# Engineering a nanobody against HPr

The target is the phosphocarrier protein HPr from Bacillota.

Target sequence: MEKVTVTVVNAVGLHARPASLLTKLVKGFECDIEVYKNGNDNKRHQPKSILSIMALGAVQGDKLTFEAKGKDEKEAIKAIEDFVRNGCGE

Starting nanobody, numbered sequentially along the chain: EVQLVESGGGLVQPGGSLTLSCAASGSTFSSLIVAWYRQAPGKKRELVAGIENEGEPYYADSVKGRFTISRDNAKNSVYLQMNSLRAEDTAVYYCAVFDRLTPDEKHWGQGTLVTVSS

Co-folded model of the target and the binder:
């Protein structure tokens, strides 16, 4: 299992196009991926689902924790970390 | 232009069940995401459940295990089966459709009122 916590830096957060881009990115990996925000690990979302990401409601300043379990878990976590740190495609 | 009509709302006692329907006219749902939102008085509109053409349906935590969304592309319709209803489920329920690539460009129905009260 691999894990990373990153802060959302883009103004819109994970709504609209950033949510679509995150979902597209994570669907390229085979591993199981979950995300929760601000340490609330009992409310987990699936970033491979755009509906789940929209329901997460992540905004600028939120801390997101991604956990990945599977053979490409390290590659997935690195890609997610880079994506979020670079402003979620914005 | 897609036009959406919700139906199936009404007054029901706690523990009761309702089935909501969302029917499209003018075009088809087949390539779109269909979602149910609800808005209680004084609250923001919230996502309740959603269904893509493929993949698992989405449910908000507050309705998991009680609500089931299904899609019938031949009838151009989506259904929300609501079981074990509670007073806090009281809201106007809205059907919305959108493209995965442009999720901010939703088309909304007029809404159907669900009241859960003894």

All structures and outcomes here are computed predictions, and none has been measured.

## Trial 1: Y58V, F98T, K106Y

The starting nanobody, our first working design, receives Y58V in CDR2 with F98T and K106Y in CDR3. Predicted affinity decreases. Originally, binder Tyr58 rests against target Leu51, Ser52 and Ala55, Phe98 meets target Leu51 and Met54, and Lys106 only grazes that methionine. The variant cannot be placed reliably, but shrinking two aromatic side chains plausibly removes useful packing.

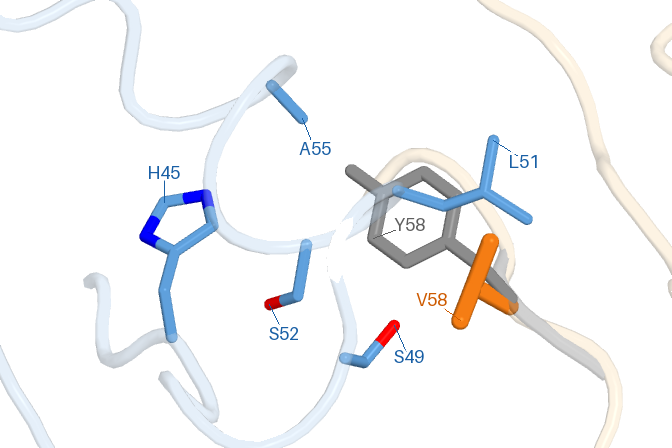
Y58V overlaid on the earlier pose near target Leu51, Ser52 and Ala55, with the old side chain gray, the new one orange and target residues blue. Dashes in these pictures mark polar contacts in a single prediction; some don't hold up in repeat predictions, and the text doesn't count them.

## Trial 2: G50P, Y58Q, F98Y

Combining G50P and Y58Q in CDR2 with F98Y in CDR3 makes predicted binding weaker. Binder Gly50, Tyr58 and Phe98 all border target Leu51 in the working design. Their replacements have no dependable modelled contacts, so added polarity and proline's backbone constraint both remain possible causes.

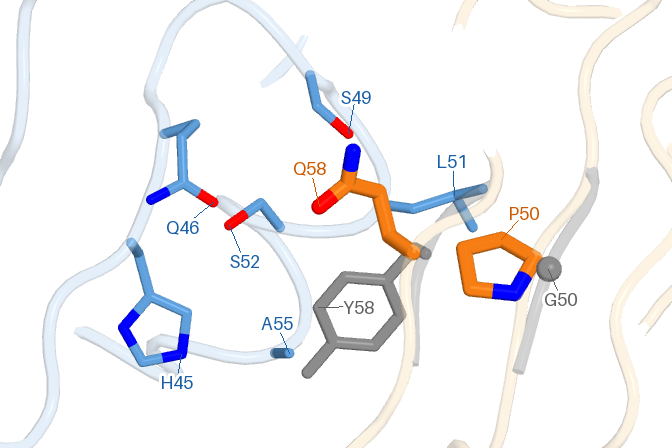
Y58Q and G50P overlaid on the earlier pose near target Leu51, Ser52 and Ala55.

## Trial 3: I33W, R100L, D104S

I33W in CDR1, together with R100L and D104S in CDR3, gives a predicted loss. Beforehand, binder Ile33 contacts target Leu51, the Arg100 backbone hydrogen-bonds to target Ser20, and Asp104 lies against target Ala16. Tryptophan may crowd the interface, although the new complex is too uncertain to show this.

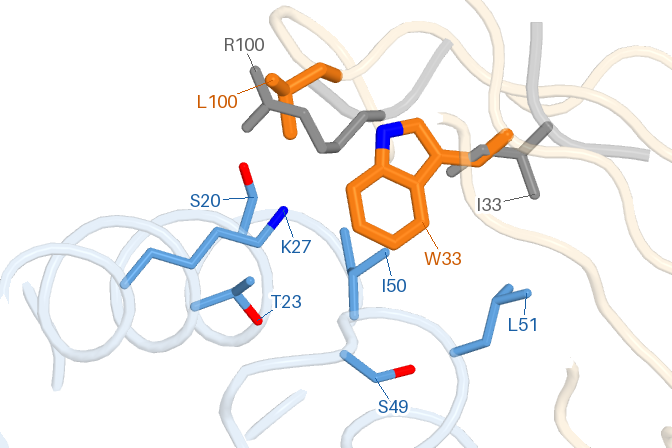
I33W and R100L with target Ser20, Ile50 and Leu51.

## Trial 4: G50V, Y58L

With the CDR2 mutations G50V and Y58L, the modelled interaction gets weaker. No trustworthy binding orientation emerges. Both replacements are hydrophobic, which suggests that nonpolar character alone is insufficient around target Leu51. The binder may need glycine's small size, tyrosine's flat ring, or both.

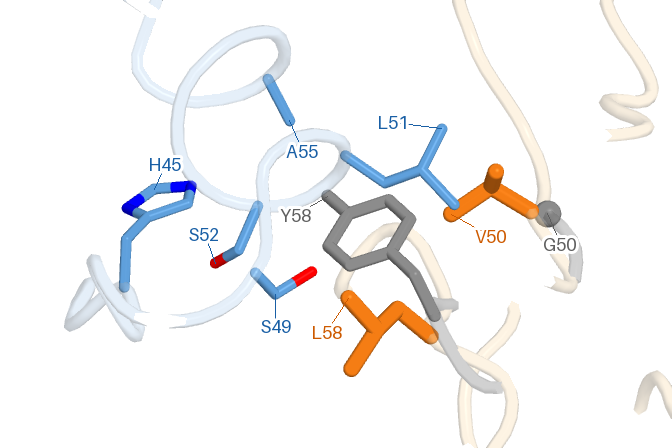
Y58L and G50V overlaid on the earlier pose near target Leu51, Ser52 and Ala55.

## Trial 5: R100I, K106L

The CDR3 pair R100I and K106L is predicted to boost binding greatly, and both enter the working design. Binder Leu106 packs against target Met54, which lysine only brushed. Ile100 makes no lasting contact, giving up the backbone hydrogen bond to target Ser20.

The nanobody also shifts. Its Ile33 reaches target Ile50, and its framework Leu47 gains target Met54 and Ala55. Meanwhile, binder Phe98 leaves target Leu51, and Pro103 leaves target Ala16 and Ile50. Matching leucine to a nonpolar methionine is a plausible benefit, but this trial cannot separate the two mutations.

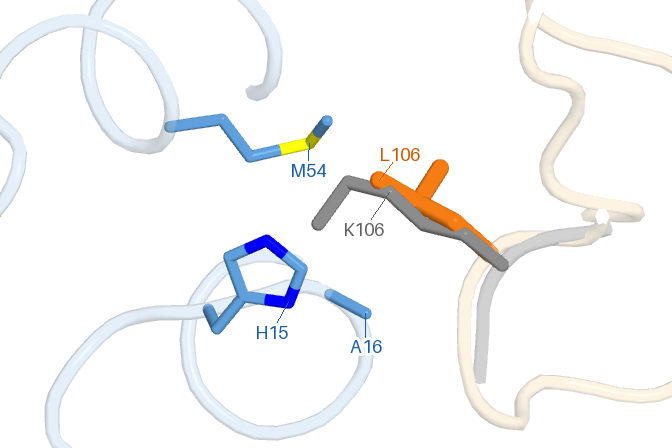
K106L near target His15, Ala16 and Met54, with the old binder overlaid on the new pose.

## Trial 6: L106F

L106F in CDR3 produces a large predicted loss. Phenylalanine still contacts target Met54, but binder Leu47 loses that residue and Phe98 loses target Ser20. A new hydrogen bond from binder Glu52 to the target Ile50 backbone does not compensate, nor does renewed packing of Pro103 against target Ala16. The larger ring probably disturbs the surrounding fit.

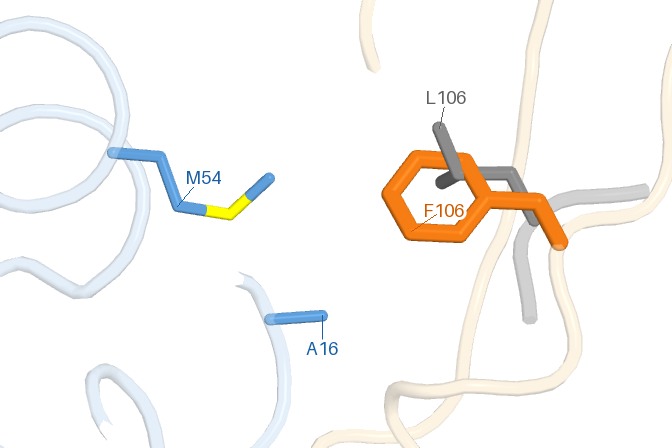
L106F near target Ala16 and Met54, with the old binder overlaid on the new pose.

## Trial 7: E105Y, L106N

Predicted affinity decreases when CDR3 takes E105Y and L106N. Binder Glu105 previously skimmed target His15 and Ala16, while Leu106 covered target Met54; neither replacement holds a contact. The nanobody moves, parting its Leu47 from target Met54, and its Phe98 trades target Ser20 and Ile50 for that methionine. Losing the leucine's packing is a likely contributor.

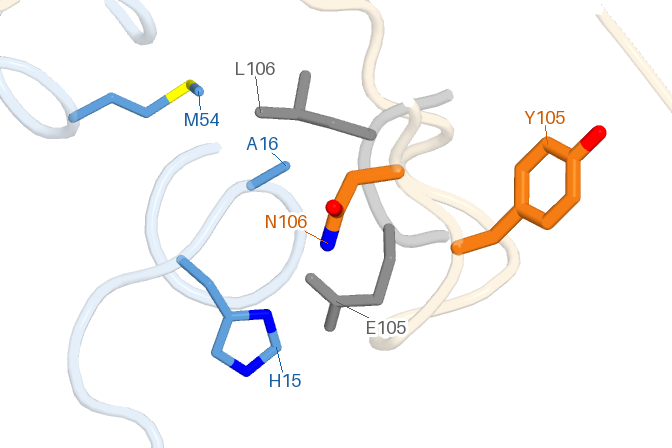
L106N and E105Y with target His15, Ala16 and Met54.

## Trial 8: L106Q

On its own, L106Q is predicted to diminish binding. Glutamine scarcely reaches target Met54. As the binder repositions, its Glu52 hydrogen-bonds to target Ser49, its Ile33 loses target Ile50, and its Leu47 exchanges target Met54 and Ala55 for Leu51. Together with L106F, this suggests that position 106 needs both moderate size and nonpolar character.

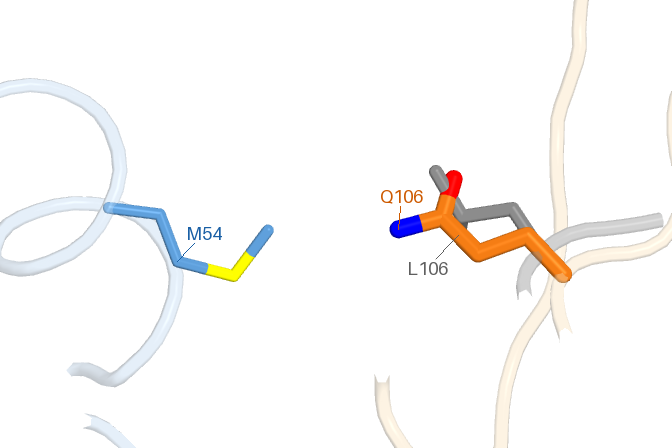
L106Q near target Met54, with the old binder overlaid on the new pose.

## Trial 9: G50K, F98R, P103N

G50K in CDR2 accompanies F98R and P103N in CDR3, and predicted binding is much weaker. In the working design, Phe98 lies against target Ala16, Arg17, Ser20 and Ile50, with binder Pro103 at the edge of that patch. The variant's placement is unresolved. Positive charges may be poorly tolerated beside target Leu51 and Arg17.

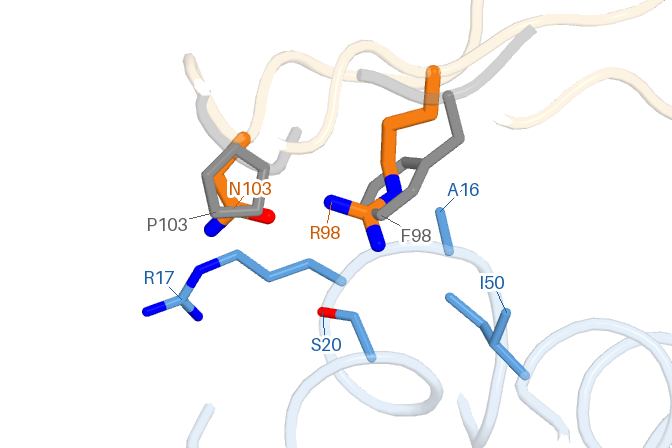
F98R and P103N overlaid on the earlier pose near target Ala16, Arg17, Ser20 and Ile50.

## Trial 10: G50R

After the single CDR2 mutation G50R, predicted affinity decreases sharply. Binder Gly50 has only marginal contact with target Leu51, yet replacing it leaves no reliable complex. Glycine probably leaves room for the target to approach, which a long, charged side chain would obstruct.

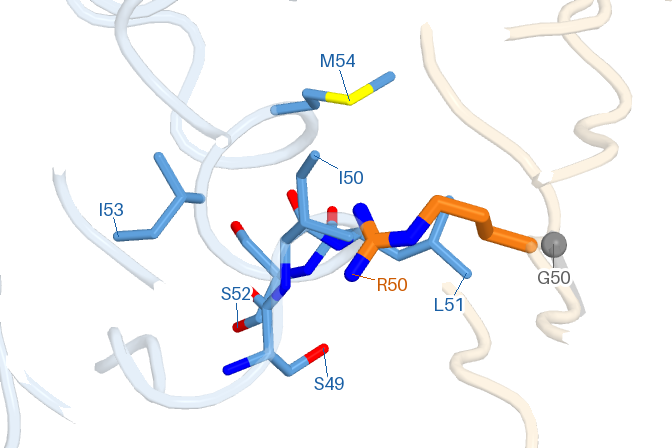
G50R overlaid on the earlier pose near target Ile50, Leu51 and Met54.

## Trial 11: I51V, F98H, L106F

I51V in CDR2, combined with F98H and L106F in CDR3, makes the modelled interaction far weaker. Binder Ile51 only grazes target Leu51, whereas Phe98 and Leu106 supply direct packing. The new contacts cannot be assigned. Since L106F alone gives a large predicted loss, this result says little about the other mutations.

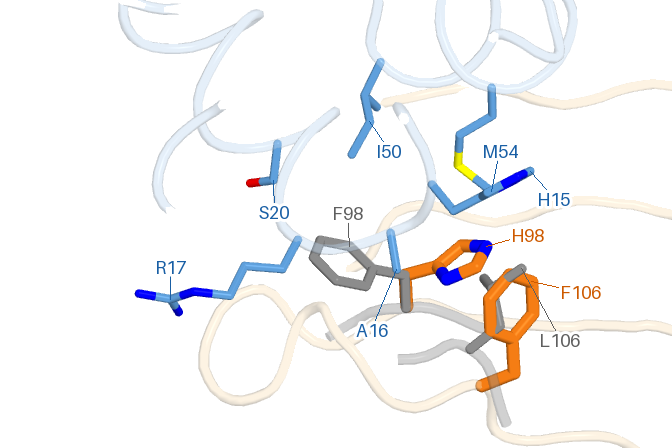
F98H and L106F with target Ala16, Arg17, Ile50 and Met54.

## Trial 12: Y58F, D104L

Pairing Y58F in CDR2 with D104L in CDR3 brings a predicted loss. Binder Phe58 retains tyrosine's contacts with target Leu51, Ser52 and Ala55, and Leu104 remains peripheral, near target Arg17. Elsewhere, binder Phe98 swaps target Ser20 for Met54. These contacts do not clearly explain the outcome.

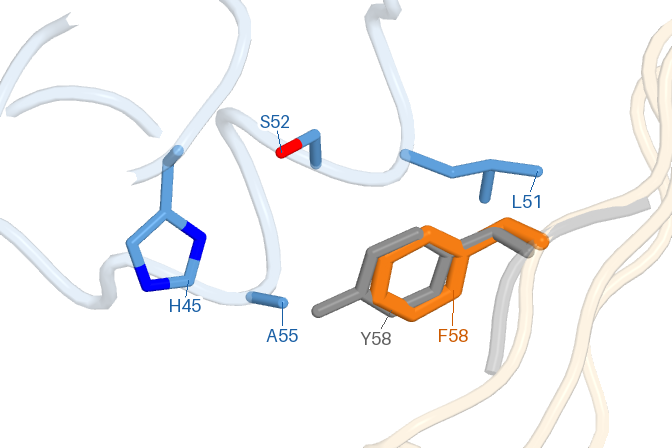
Y58F with target His45, Leu51, Ser52 and Ala55.

## Trial 13: I33F, A35Y, L106G

I33F and A35Y in CDR1, with L106G in CDR3, are predicted to diminish binding greatly. Binder Ile33 normally sits against target Ile50 and Leu51, and Ala35 just reaches the latter. The variant has no well-defined orientation. Two added rings may overcrowd this patch, while glycine removes the side chain that met target Met54.

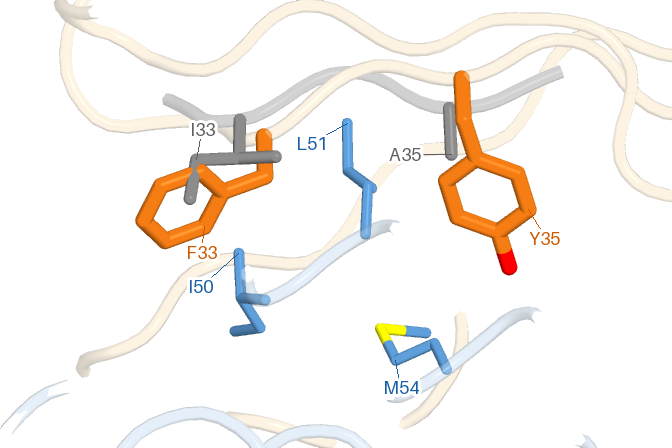
I33F and A35Y with target Ile50, Leu51 and Met54.

## Trial 14: F98L

With F98L in CDR3, predicted affinity increases, and the mutation joins the working design. Leucine keeps only target Ala16 from phenylalanine's contacts. However, binder Asp104 forms a backbone-to-backbone hydrogen bond with target Arg17, Pro103 gains target Ser20, and Ile33 exchanges target Leu51 for Met54. A smaller, still nonpolar side chain seems to let CDR3 settle more favorably against the target helix.

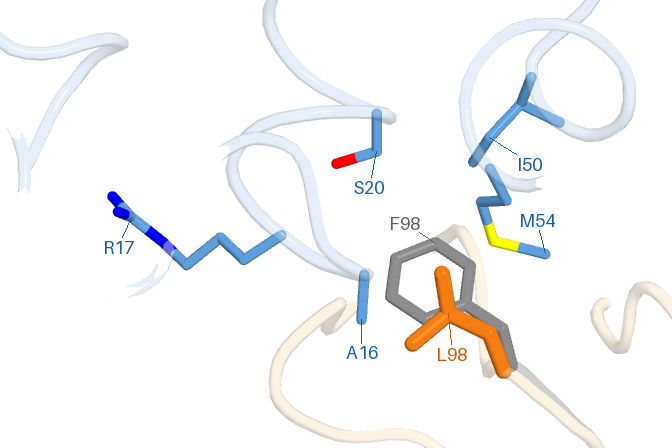
F98L with target Ala16, Arg17, Ser20 and Ile50.

## Trial 15: G50N

G50N in CDR2 makes predicted binding much weaker. Asparagine packs against target Leu51 and hydrogen-bonds to its backbone, but binder Leu47 and Leu106 both lose target Met54. The backbone bond with target Arg17 also passes from binder Asp104 to Pro103. Filling the space at position 50 apparently costs more than the new local contacts return.

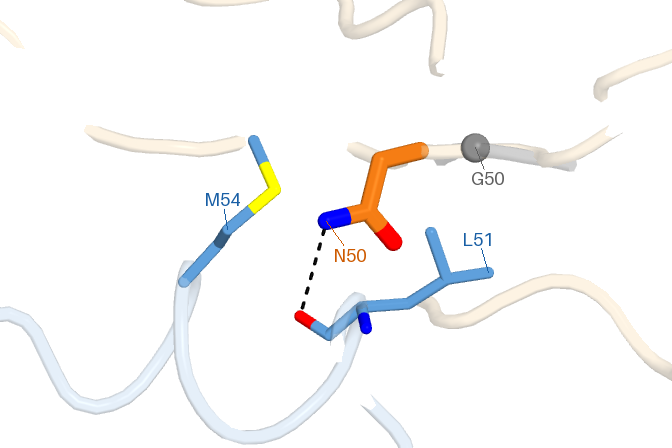
G50N with target Leu51 and Met54.

## Trial 16: I100T, D104W

When CDR3 receives I100T and D104W, the modelled interaction gets weaker. Binder Thr100 loses isoleucine's faint contact with target Ser20 and Ile50. Trp104 merely brushes target Ala16 and Arg17, and the backbone bond again moves to binder Pro103. Binder Ile33 also trades target Met54 for Leu51. Altered loop seating may be responsible, though neither mutation is isolated.

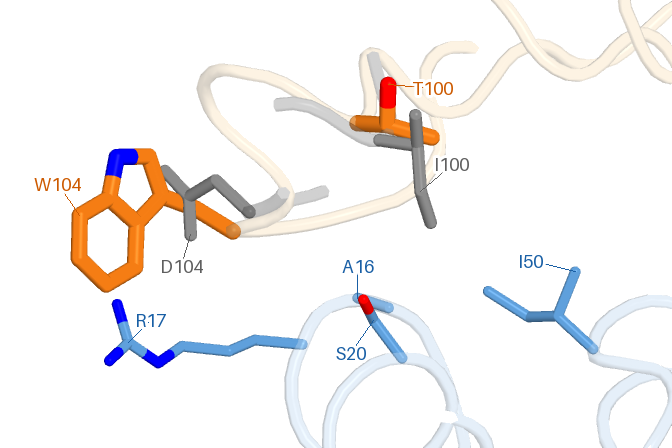
D104W and I100T with target Ala16, Arg17, Ser20 and Ile50.

## Trial 17: I33V, E52D, N53D

I33V in CDR1, with E52D and N53D in CDR2, yields a predicted gain, and all three are kept. Binder Val33 contacts target Ile50 and Leu51, whereas isoleucine met target Ile50 and Met54. Binder Asp52 largely withdraws from target Ile50 and Leu51, and position 53 has no persistent contact before or after. Drawing a carboxylate back from nonpolar side chains may help, but no single mutation can take the credit.

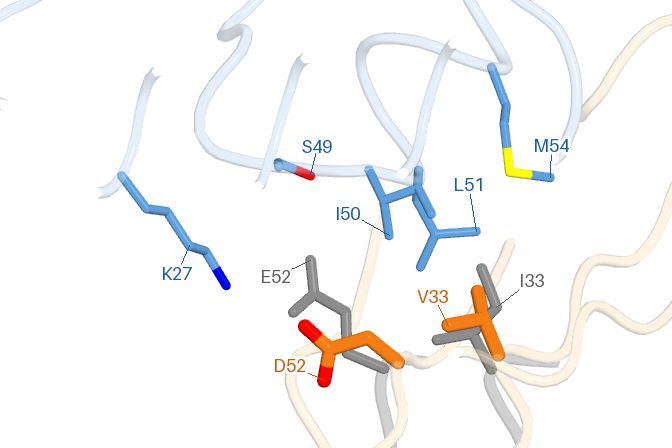
I33V and E52D with target Ile50, Leu51 and Met54.

## The final design

The best design carries I33V, E52D, N53D, F98L, R100I and K106L. Its interface is modelled with confidence, and its predicted binding is far stronger than that of the start.

Final sequence: EVQLVESGGGLVQPGGSLTLSCAASGSTFSSLVVAWYRQAPGKKRELVAGIDDEGEPYYADSVKGRFTISRDNAKNSVYLQMNSLRAEDTAVYYCAVLDILTPDELHWGQGTLVTVSS

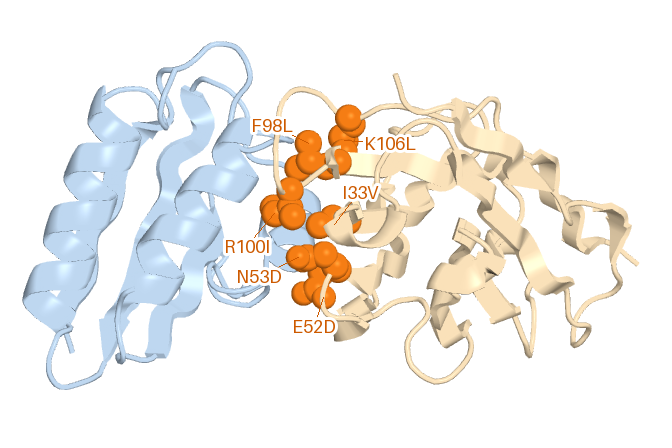
The final complex, with HPr pale blue, the nanobody pale orange and side chains that differ from the start as orange spheres.

## What HPr wants from a binder

The predictions favor compact, nonpolar packing around target Ile50, Leu51, Met54 and Ala55. Binder Val33 covers the first two, Leu47 covers the last two, and Leu106 adds contact with the methionine. Tyrosine remains the preferred residue at binder position 58, against target Leu51, Ser52 and Ala55, although its replacements appear only in combinations.

At the neighboring patch, the models favor leucine at binder position 98 against target Ala16, Pro103 against target Arg17 and Ser20, and a loop shape that lets the Asp104 backbone bond with target Arg17.

The predictions argue against any side chain at binder position 50, and against aromatic or polar residues at 106. Evidence from combined mutations also cautions against large rings at 33 and polar or charged residues at 98. An added hydrogen bond is not expected to help if it comes at the expense of packing around target Meth54.